# Mutating a minibinder against a bacterial VOC family protein

Target, a bacterial VOC family protein: MVKPKRVGHVVLNVSNVEESTRFYTEVLGFEVSSKRDIGTFLTCGKIHHDLALFQAPEDATPVSRGQIGLNHVAVQVPDIDMLKETYRRLNEFNVSIEGLTDHGMTSSIYFTDPDGIRIEYFCNTTETAEEGLAIMRSPERTNKPLVLEEAAV

Starting binder: MTREEVIERLAAARDEEEANERVREILAEIKAAGSPSAAEDLREASRLYNRLVFRGGLSENRREFRRLAN

A model of the two together, with the target as the first chain:
Amino acid sequence: MVKPKRVGHVVLNVSNVEESTRFYTEVLGFEVSSKRDIGTFLTCGKIHHDLALFQAPEDATPVSRGQIGLNHVAVQVPDIDMLKETYRRLNEFNVSIEGLTDHGMTSSIYFTDPDGIRIEYFCNTTETAEEGLAIMRSPERTNKPLVLEEAAV
Amino acid sequence: MTREEVIERLAAARDEEEANERVREILAEIKAAGSPSAAEDLREASRLYNRLVFRGGLSENRREFRRLAN
């Protein structure tokens, strides 16, 4: 029986690899692990890559809302303080924030990258994964607006 | 507000500080107008600002920004 451990990484087709590399490193805190002819490989600092940015062909079309395919990519940050820092950084660069949502077991910021690819930054808000799973399974779980204050730093 | 109007206002900025001020004014105007397309217009304006910052820089690339933004 096939037993995957986790989703390993995501690869994005982007219109301009250098622009996206700067966005994902300067705004979103990724590190470059390798630059190759095909594109840039990015890491959160622990493994060989979590994300890669490949140059799309010139005739590629941008993503659109409702397109069959990938809805969004979620990036986890360790806690609410780092999520607040993410919020501050997005505002510093005038990134349009699509949503601030309390999912019950996570707090989340939704926005788009330079190509309109939808990104979620989130942190878990429960002490354990078991608690998070129980909330996810509860028929009473609902989304609520999230109120964030910018990080004090 | 049209894509072209956003491009013209951003291209007039002399440095990153002015570009930051201009885009924040543009975003506030789009929110205040409240059109049915506001969400898309905000994303487009933000994208054009980030393109100005990350592709071209202001000191060398004002004409290039207009070309790249189109």

Every structure and binding effect here is computed, and none is measured.

## 1. p.Arg24Lys, p.Ser46Asn and p.Phe54Tyr

The binder's Arg24 hydrogen-bonds to target Asn91 and Asn94, Ser46 bonds to the backbone of target Asn94 and Ser96, and Phe54 lies against a patch including target Phe23, Val27 and Phe93. Is this mutant predicted to hold on as well as before?

No, far less well, and it finds no reliable placement. Altered hydrogen-bond geometry or a hydroxyl on a greasy patch could be responsible. The starting design remains the current lead.

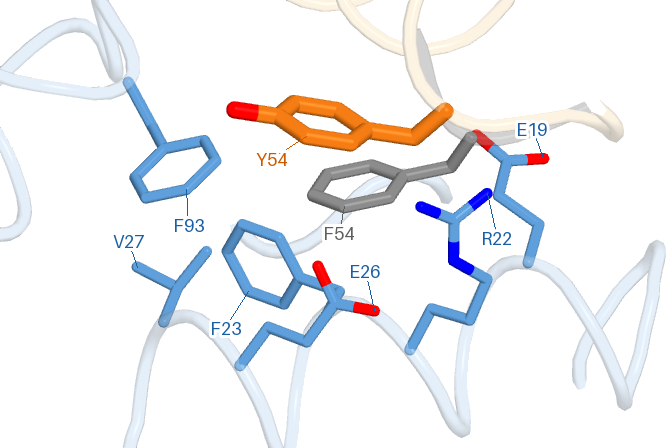
Binder p.Phe54Tyr is overlaid on the earlier pose near target Phe23, Val27 and Phe93, with the old side chain gray, the new one orange and target residues blue. Throughout, dashed lines are the polar contacts of just the one model drawn; some don't hold up in repeat predictions, and the text doesn't count them.

## 2. p.Tyr49Phe

Tyr49, on the binder's third helix, rests against target Phe93 and Asn94. Does removing its hydroxyl impair predicted binding?

Yes, severely, and the model cannot settle on a pose. The hydroxyl seems to matter, although the starting contacts do not show why. Tyr49 stays.

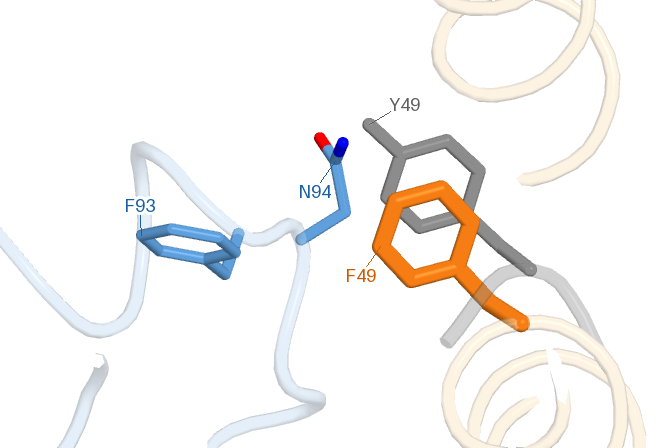
Binder p.Tyr49Phe is overlaid on the earlier pose beside target Phe93 and Asn94.

## 3. p.Asn20Ser and p.Asn50His

Binder Asn20, on the second helix, only grazes target Glu92 and Asn94, while Asn50, on the third, hydrogen-bonds to the backbone of target Phe93. Would you expect these mutations to loosen the hold?

No, they are predicted to tighten it. Ser20 hydrogen-bonds to target Asn94, as does Tyr49, and Arg24 shifts its backbone bond from target Asn91 to Glu92. His50 keeps the Phe93 bond while laying its ring against target Phe23 and Val95. Either mutation could supply the gain, and both enter the current lead.

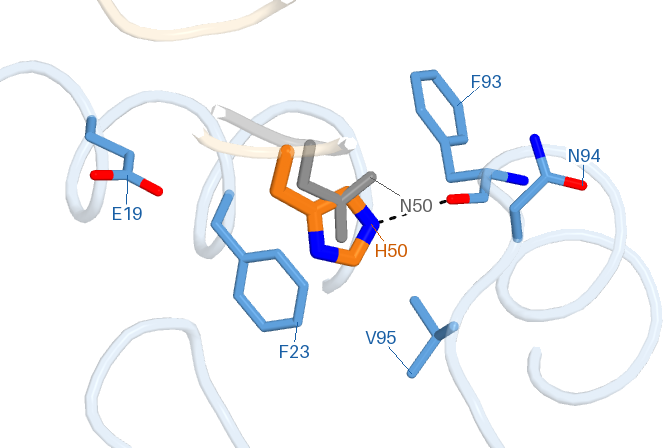
Binder p.Asn50His is shown with target Phe23, Phe93 and Val95.

## 4. p.Leu42Arg and p.His50Trp

Binder Leu42, on the third helix, brushes target Ser96, and His50 combines ring packing with its bond to target Phe93. Frankly, is this pair bad news for binding?

Yes, predicted binding suffers, and the pair is dropped. Arg42 adds only glancing contact. Trp50 covers more of the target but loses the hydrogen bond, and binder Phe54 loses contact with target Glu19 and Phe23, so the larger ring may crowd its neighbor.

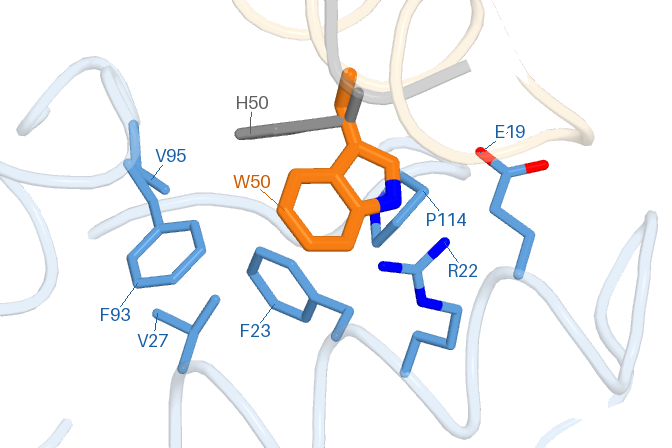
Binder p.His50Trp is shown among target Glu19, Phe23, Phe93 and Pro114.

## 5. p.Ser20Asn, p.Ser46Lys and p.His50Gln

The binder's Ser20 hydrogen-bonds to target Asn94, Ser46 to the backbone of Asn94 and Ser96, and His50 to that of Phe93. Is replacing them harmful or helpful?

Very harmful, by the prediction, with no trustworthy pose. The starting design tolerates Asn20, which casts suspicion on a long lysine in serine's close quarters or on losing the histidine ring. The current lead stands.

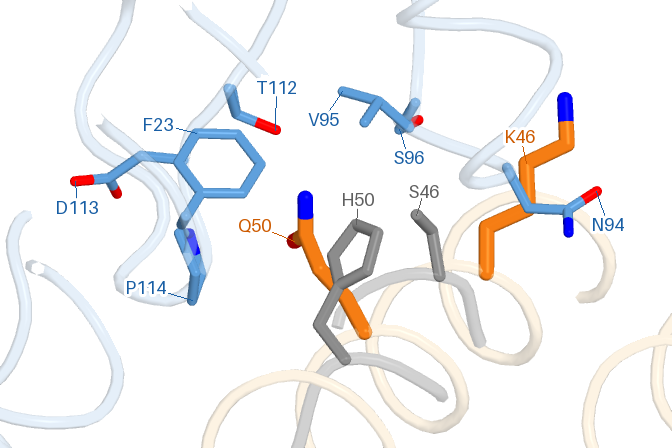
Binder p.His50Gln and p.Ser46Lys are shown near target Phe23, Asn94, Val95 and Ser96.

## 6. p.Arg51Lys and p.Phe54Glu

Binder Arg51 has little contact with target Glu19, whereas Phe54, in the loop after the third helix, covers target Phe23, Val27 and Phe93. Does this mutant still hold on as well in the model?

No, its hold is far weaker and its position uncertain, so it is discarded. Lysine preserves the charge at 51, making a carboxylate on the hydrophobic patch the likelier problem.

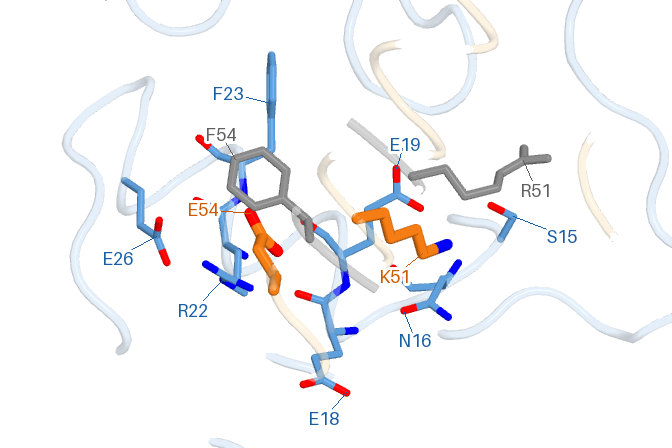
Binder p.Phe54Glu and p.Arg51Lys are overlaid on the earlier pose near target Glu19, Arg22 and Phe23.

## 7. p.Arg47Glu, p.Arg51Gly and p.Val53Gly

Along the binder's third helix, Arg47 leans on target Pro114, Arg51 skims Glu19, and the Val53 backbone bonds to Arg22. Do these mutations impair binding?

Yes, the predicted loss is large, and no convincing complex forms. Glycines may destabilize the helix, and Glu47 would bring negative charge toward target Asp113 and Asp115. None is kept.

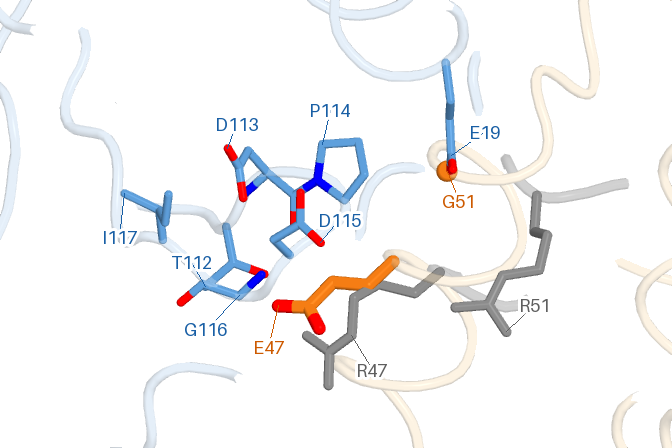
Binder p.Arg47Glu and p.Arg51Gly are overlaid on the earlier pose near target Glu19, Asp113, Pro114 and Asp115.

## 8. p.Glu17Lys, p.Arg43Ala and p.Phe54Met

Binder Glu17 has no lasting target contact, Arg43 sits near the like-charged target Arg65, and Phe54 covers the hydrophobic patch. Would you expect this mutant to loosen its grip?

No, the computed grip tightens. Lys17 makes no steady contact either, Ala43 removes the likely repulsion, and flexible Met54 still packs against target Glu19, Arg22, Phe23 and Phe93. Charge relief and a better fit are both plausible causes. All three mutations join the current lead.

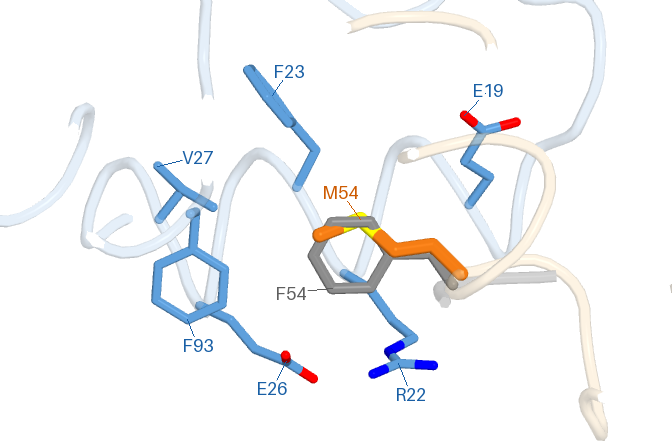
Binder p.Phe54Met is shown with target Glu19, Arg22, Phe23 and Phe93.

## 9. p.Leu42Ile, p.Met54Tyr and p.Gly56Arg

Binder Leu42 hardly reaches target Ser96, Met54 sits on Phe23 and Phe93, and the backbone of loop residue Gly56 bonds to Glu18. Is this combination bad news?

Yes, predicted binding falls steeply, leaving no dependable pose. Tyr54 again appears in a weaker mutant, though the loop may also need glycine's flexibility. The current lead is unchanged.

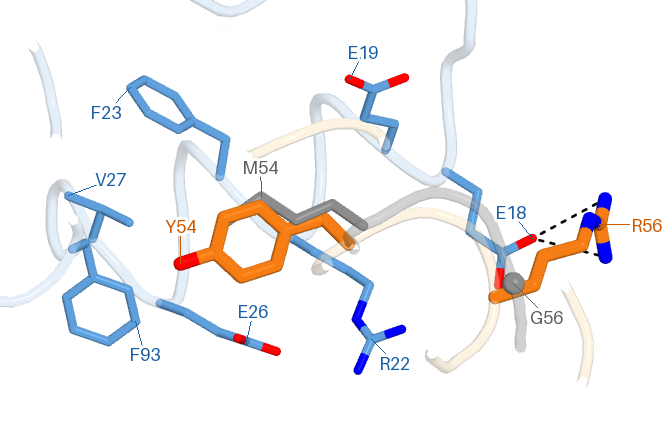
Binder p.Met54Tyr and p.Gly56Arg are shown near target Glu18, Phe23 and Phe93.

## 10. p.Arg24Ala and p.Ser46Ile

Binder Arg24 hydrogen-bonds to target Glu92 and Asn94, and Ser46 to the backbone of Asn94 and Ser96. Are nonpolar replacements harmful or helpful?

Strongly harmful, the calculation suggests, and the binder cannot be placed reliably. Neither new side chain can hydrogen-bond, which probably leaves the target's Asn94 loop poorly anchored. Both original residues stay.

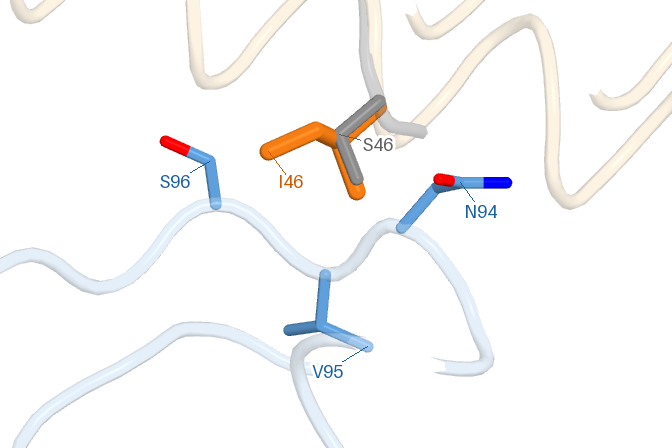
Binder p.Ser46Ile is overlaid on the earlier pose beside target Asn94, Val95 and Ser96.

## 11. p.Tyr49Leu and p.Arg51His

Binder Tyr49 presses against target Asn94, and the Arg51 backbone bonds to target Glu19. Is the mutant expected to hold on as before?

No, it holds far less well, with no clear pose, and is set aside. Like phenylalanine earlier, leucine lacks tyrosine's hydroxyl, a possible shared cause, although His51 could contribute.

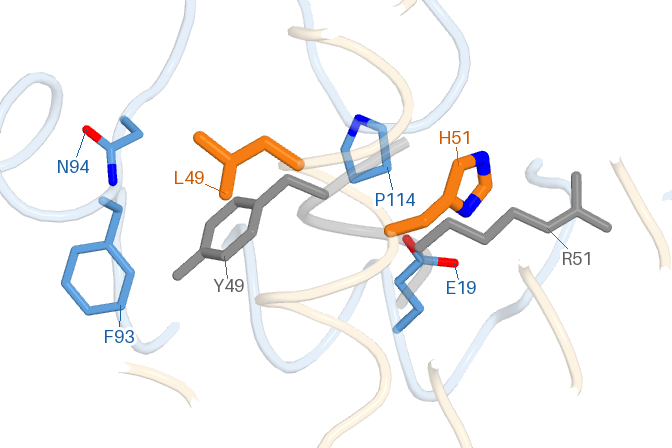
Binder p.Arg51His and p.Tyr49Leu are shown near target Glu19, Phe93 and Asn94.

## 12. p.Arg24Thr, p.Leu42Asn and p.Arg47Ser

Binder Arg24 grips target Glu92 and Asn94, and Leu42 grazes Ser96. Arg47 now bonds to target Thr112 and lies along Pro114 and Gly116. Do these mutations impair modelled binding?

Yes, greatly, and the pose becomes uncertain. Threonine and serine are polar but probably too short to reach the arginines' partners. The current lead stands.

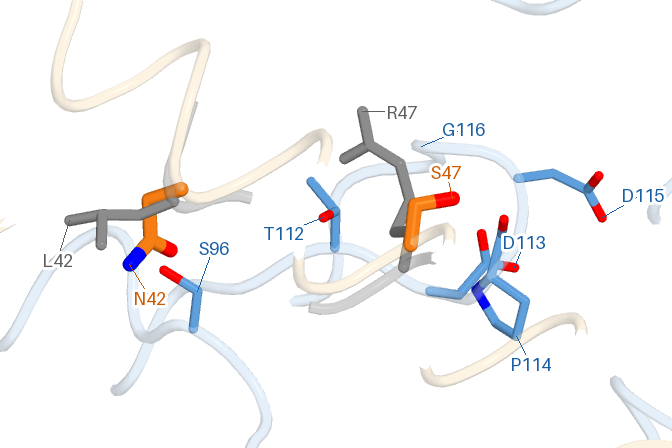
Binder p.Arg47Ser and p.Leu42Asn are overlaid on the earlier pose near target Ser96, Thr112 and Pro114.

## 13. p.Arg24Glu, p.His50Phe and p.Arg51Gln

The binder's Arg24 bonds to target Glu92 and Asn94, His50 to the Phe93 backbone, and Arg51, through its own backbone, to Glu19. Would you expect a looser hold?

Yes, the prediction is much looser, without a credible pose. Neither Glu24 nor Phe50 can donate a side-chain hydrogen bond to a backbone carbonyl, which may explain it. The mutant is dropped.

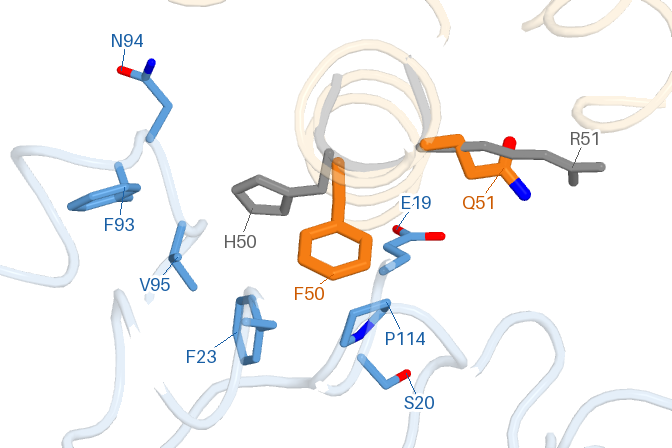
Binder p.His50Phe and p.Arg51Gln are overlaid on the earlier pose near target Glu19, Phe23 and Phe93.

## 14. p.Leu42His

Binder Leu42 makes only faint contact with target Ser96. Is histidine here bad news?

No, it is very good news: predicted binding rises sharply. His42 both packs against target Ser96 and hydrogen-bonds to it, so a polar ring apparently suits this spot better than a purely greasy chain. This mutation acts alone, earns the credit and enters the current lead.

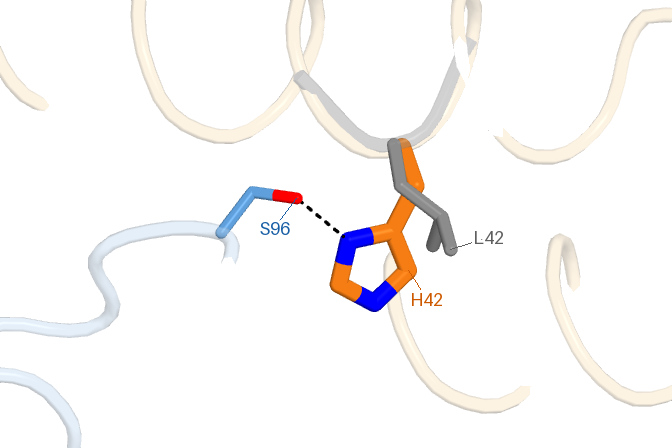
Binder p.Leu42His is shown beside target Ser96.

## 15. p.Arg24Lys, p.Arg47Lys and p.Tyr49Phe

Binder Arg24 bonds to target Glu92 and Asn94, Arg47 bonds to Thr112 beside Pro114, and Tyr49 rests on Asn94. Are these conservative swaps harmful or helpful?

Very harmful, according to the model, and they are rejected. Lys24 keeps only the Asn94 bond, and Lys47 merely skims its former partners, suggesting that charge cannot substitute for arginine's broad hydrogen-bonding tip. Phe49 still touches Asn94, but it was damaging alone in mutant 2 and may be again.

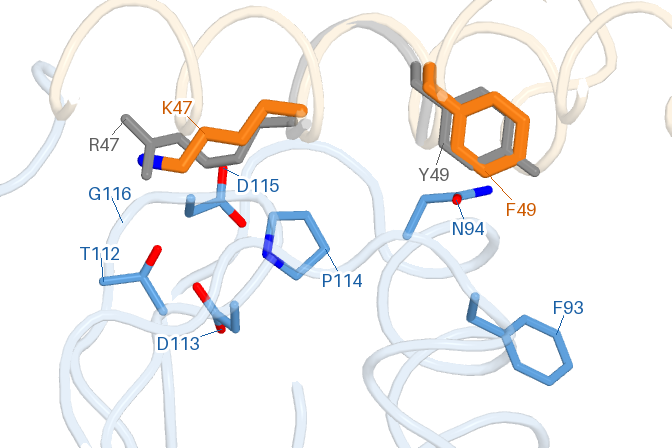
Binder p.Arg47Lys and p.Tyr49Phe are shown near target Asn94, Thr112 and Pro114.

## 16. p.Val53Tyr

Binder Val53 ends the third helix and meets target Arg22 through its backbone. Does the mutant still hold on as well?

No, its predicted hold is far weaker, so Val53 stays. The backbone bond survives, but Met54 leaves target Phe93 and Gly56 loses its bond to target Glu18. The bulky ring may act indirectly, by displacing the binder's adjoining loop.

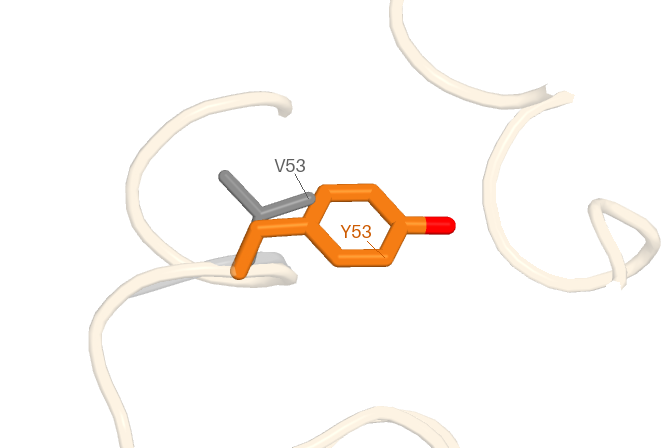
Binder p.Val53Tyr is shown with no target residue close enough to draw.

## 17. p.His50Tyr, p.Met54Ile and p.Gly56Tyr

Binder His50 engages target Phe93 and Val95, Met54 contacts Glu19, Phe23 and Phe93, and Gly56 bonds to Glu18. Do these mutations impair binding?

Yes, computed binding is badly impaired. Tyr50 bonds to the backbone of target Phe23 instead of Phe93, Ile54 reaches neither phenylalanine, and Tyr56 makes no stable contact. Together they seem to pull this end of the binder out of position, and none is kept.

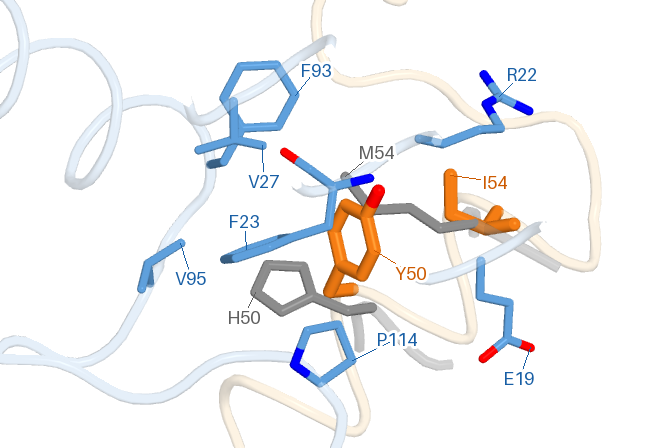
Binder p.His50Tyr and p.Met54Ile are shown near target Arg22, Phe23 and Phe93.

## 18. p.Met54Glu

Binder Met54 nestles against target Glu19, Phe23 and Phe93. Would you expect glutamate to loosen the hold?

Yes, it loosens greatly in the prediction. Glu54 forms a salt bridge with target Arg22, but it abandons both phenylalanines and approaches the like-charged target Glu26. The new bridge apparently cannot repay the lost hydrophobic packing, so Met54 stays.

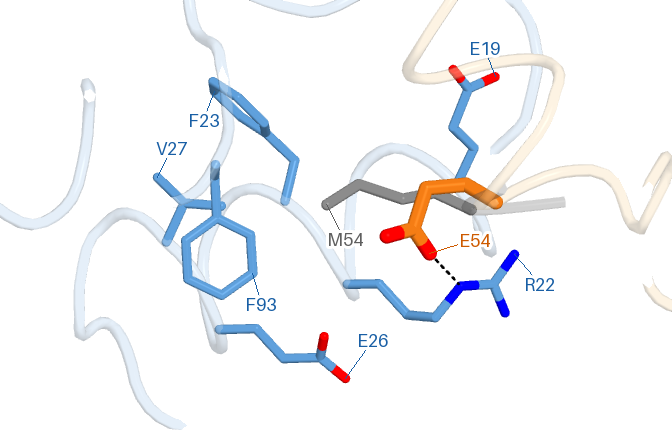
Binder p.Met54Glu is shown with target Arg22, Phe23, Glu26 and Phe93.

## What does this target want from a binder?

The best design is mutant 14, which carries p.Glu17Lys, p.Asn20Ser, p.Leu42His, p.Arg43Ala, p.Asn50His and p.Phe54Met. It is predicted to bind far better than the start, with a confidently modelled interface.

Final binder: MTREEVIERLAAARDEKEASERVREILAEIKAAGSPSAAEDHAEASRLYHRLVMRGGLSENRREFRRLAN

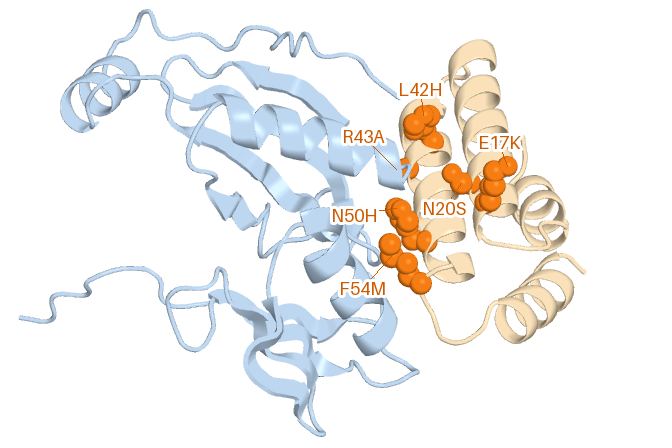
The final complex shows the target pale blue, the binder pale orange and the side chains that differ from the start as orange spheres.

The predictions favor hydrogen-bond partners around the target's Glu92 to Ser96 stretch: small serines at binder positions 20 and 46, a long arginine at 24, and histidines that both bond and pack at 42 and 50. Binder Val23 and Tyr49 pack against target Asn94, and Arg47 reaches target Thr112 and Pro114. Nearby, target Phe23 and Phe93 suit a hydrophobic side chain such as methionine at 54, while binder Arg55, never varied, forms a salt bridge with target Glu19.

Single mutations give the firmest predicted lessons: choose histidine over leucine at 42, keep the hydroxyl at 49, and avoid tyrosine at 53 and glutamate at 54. Combined mutations argue more tentatively against shortening Arg24 or Arg47, enlarging Ser46, His50 or Gly56, and placing positive charge at 43 near target Arg65.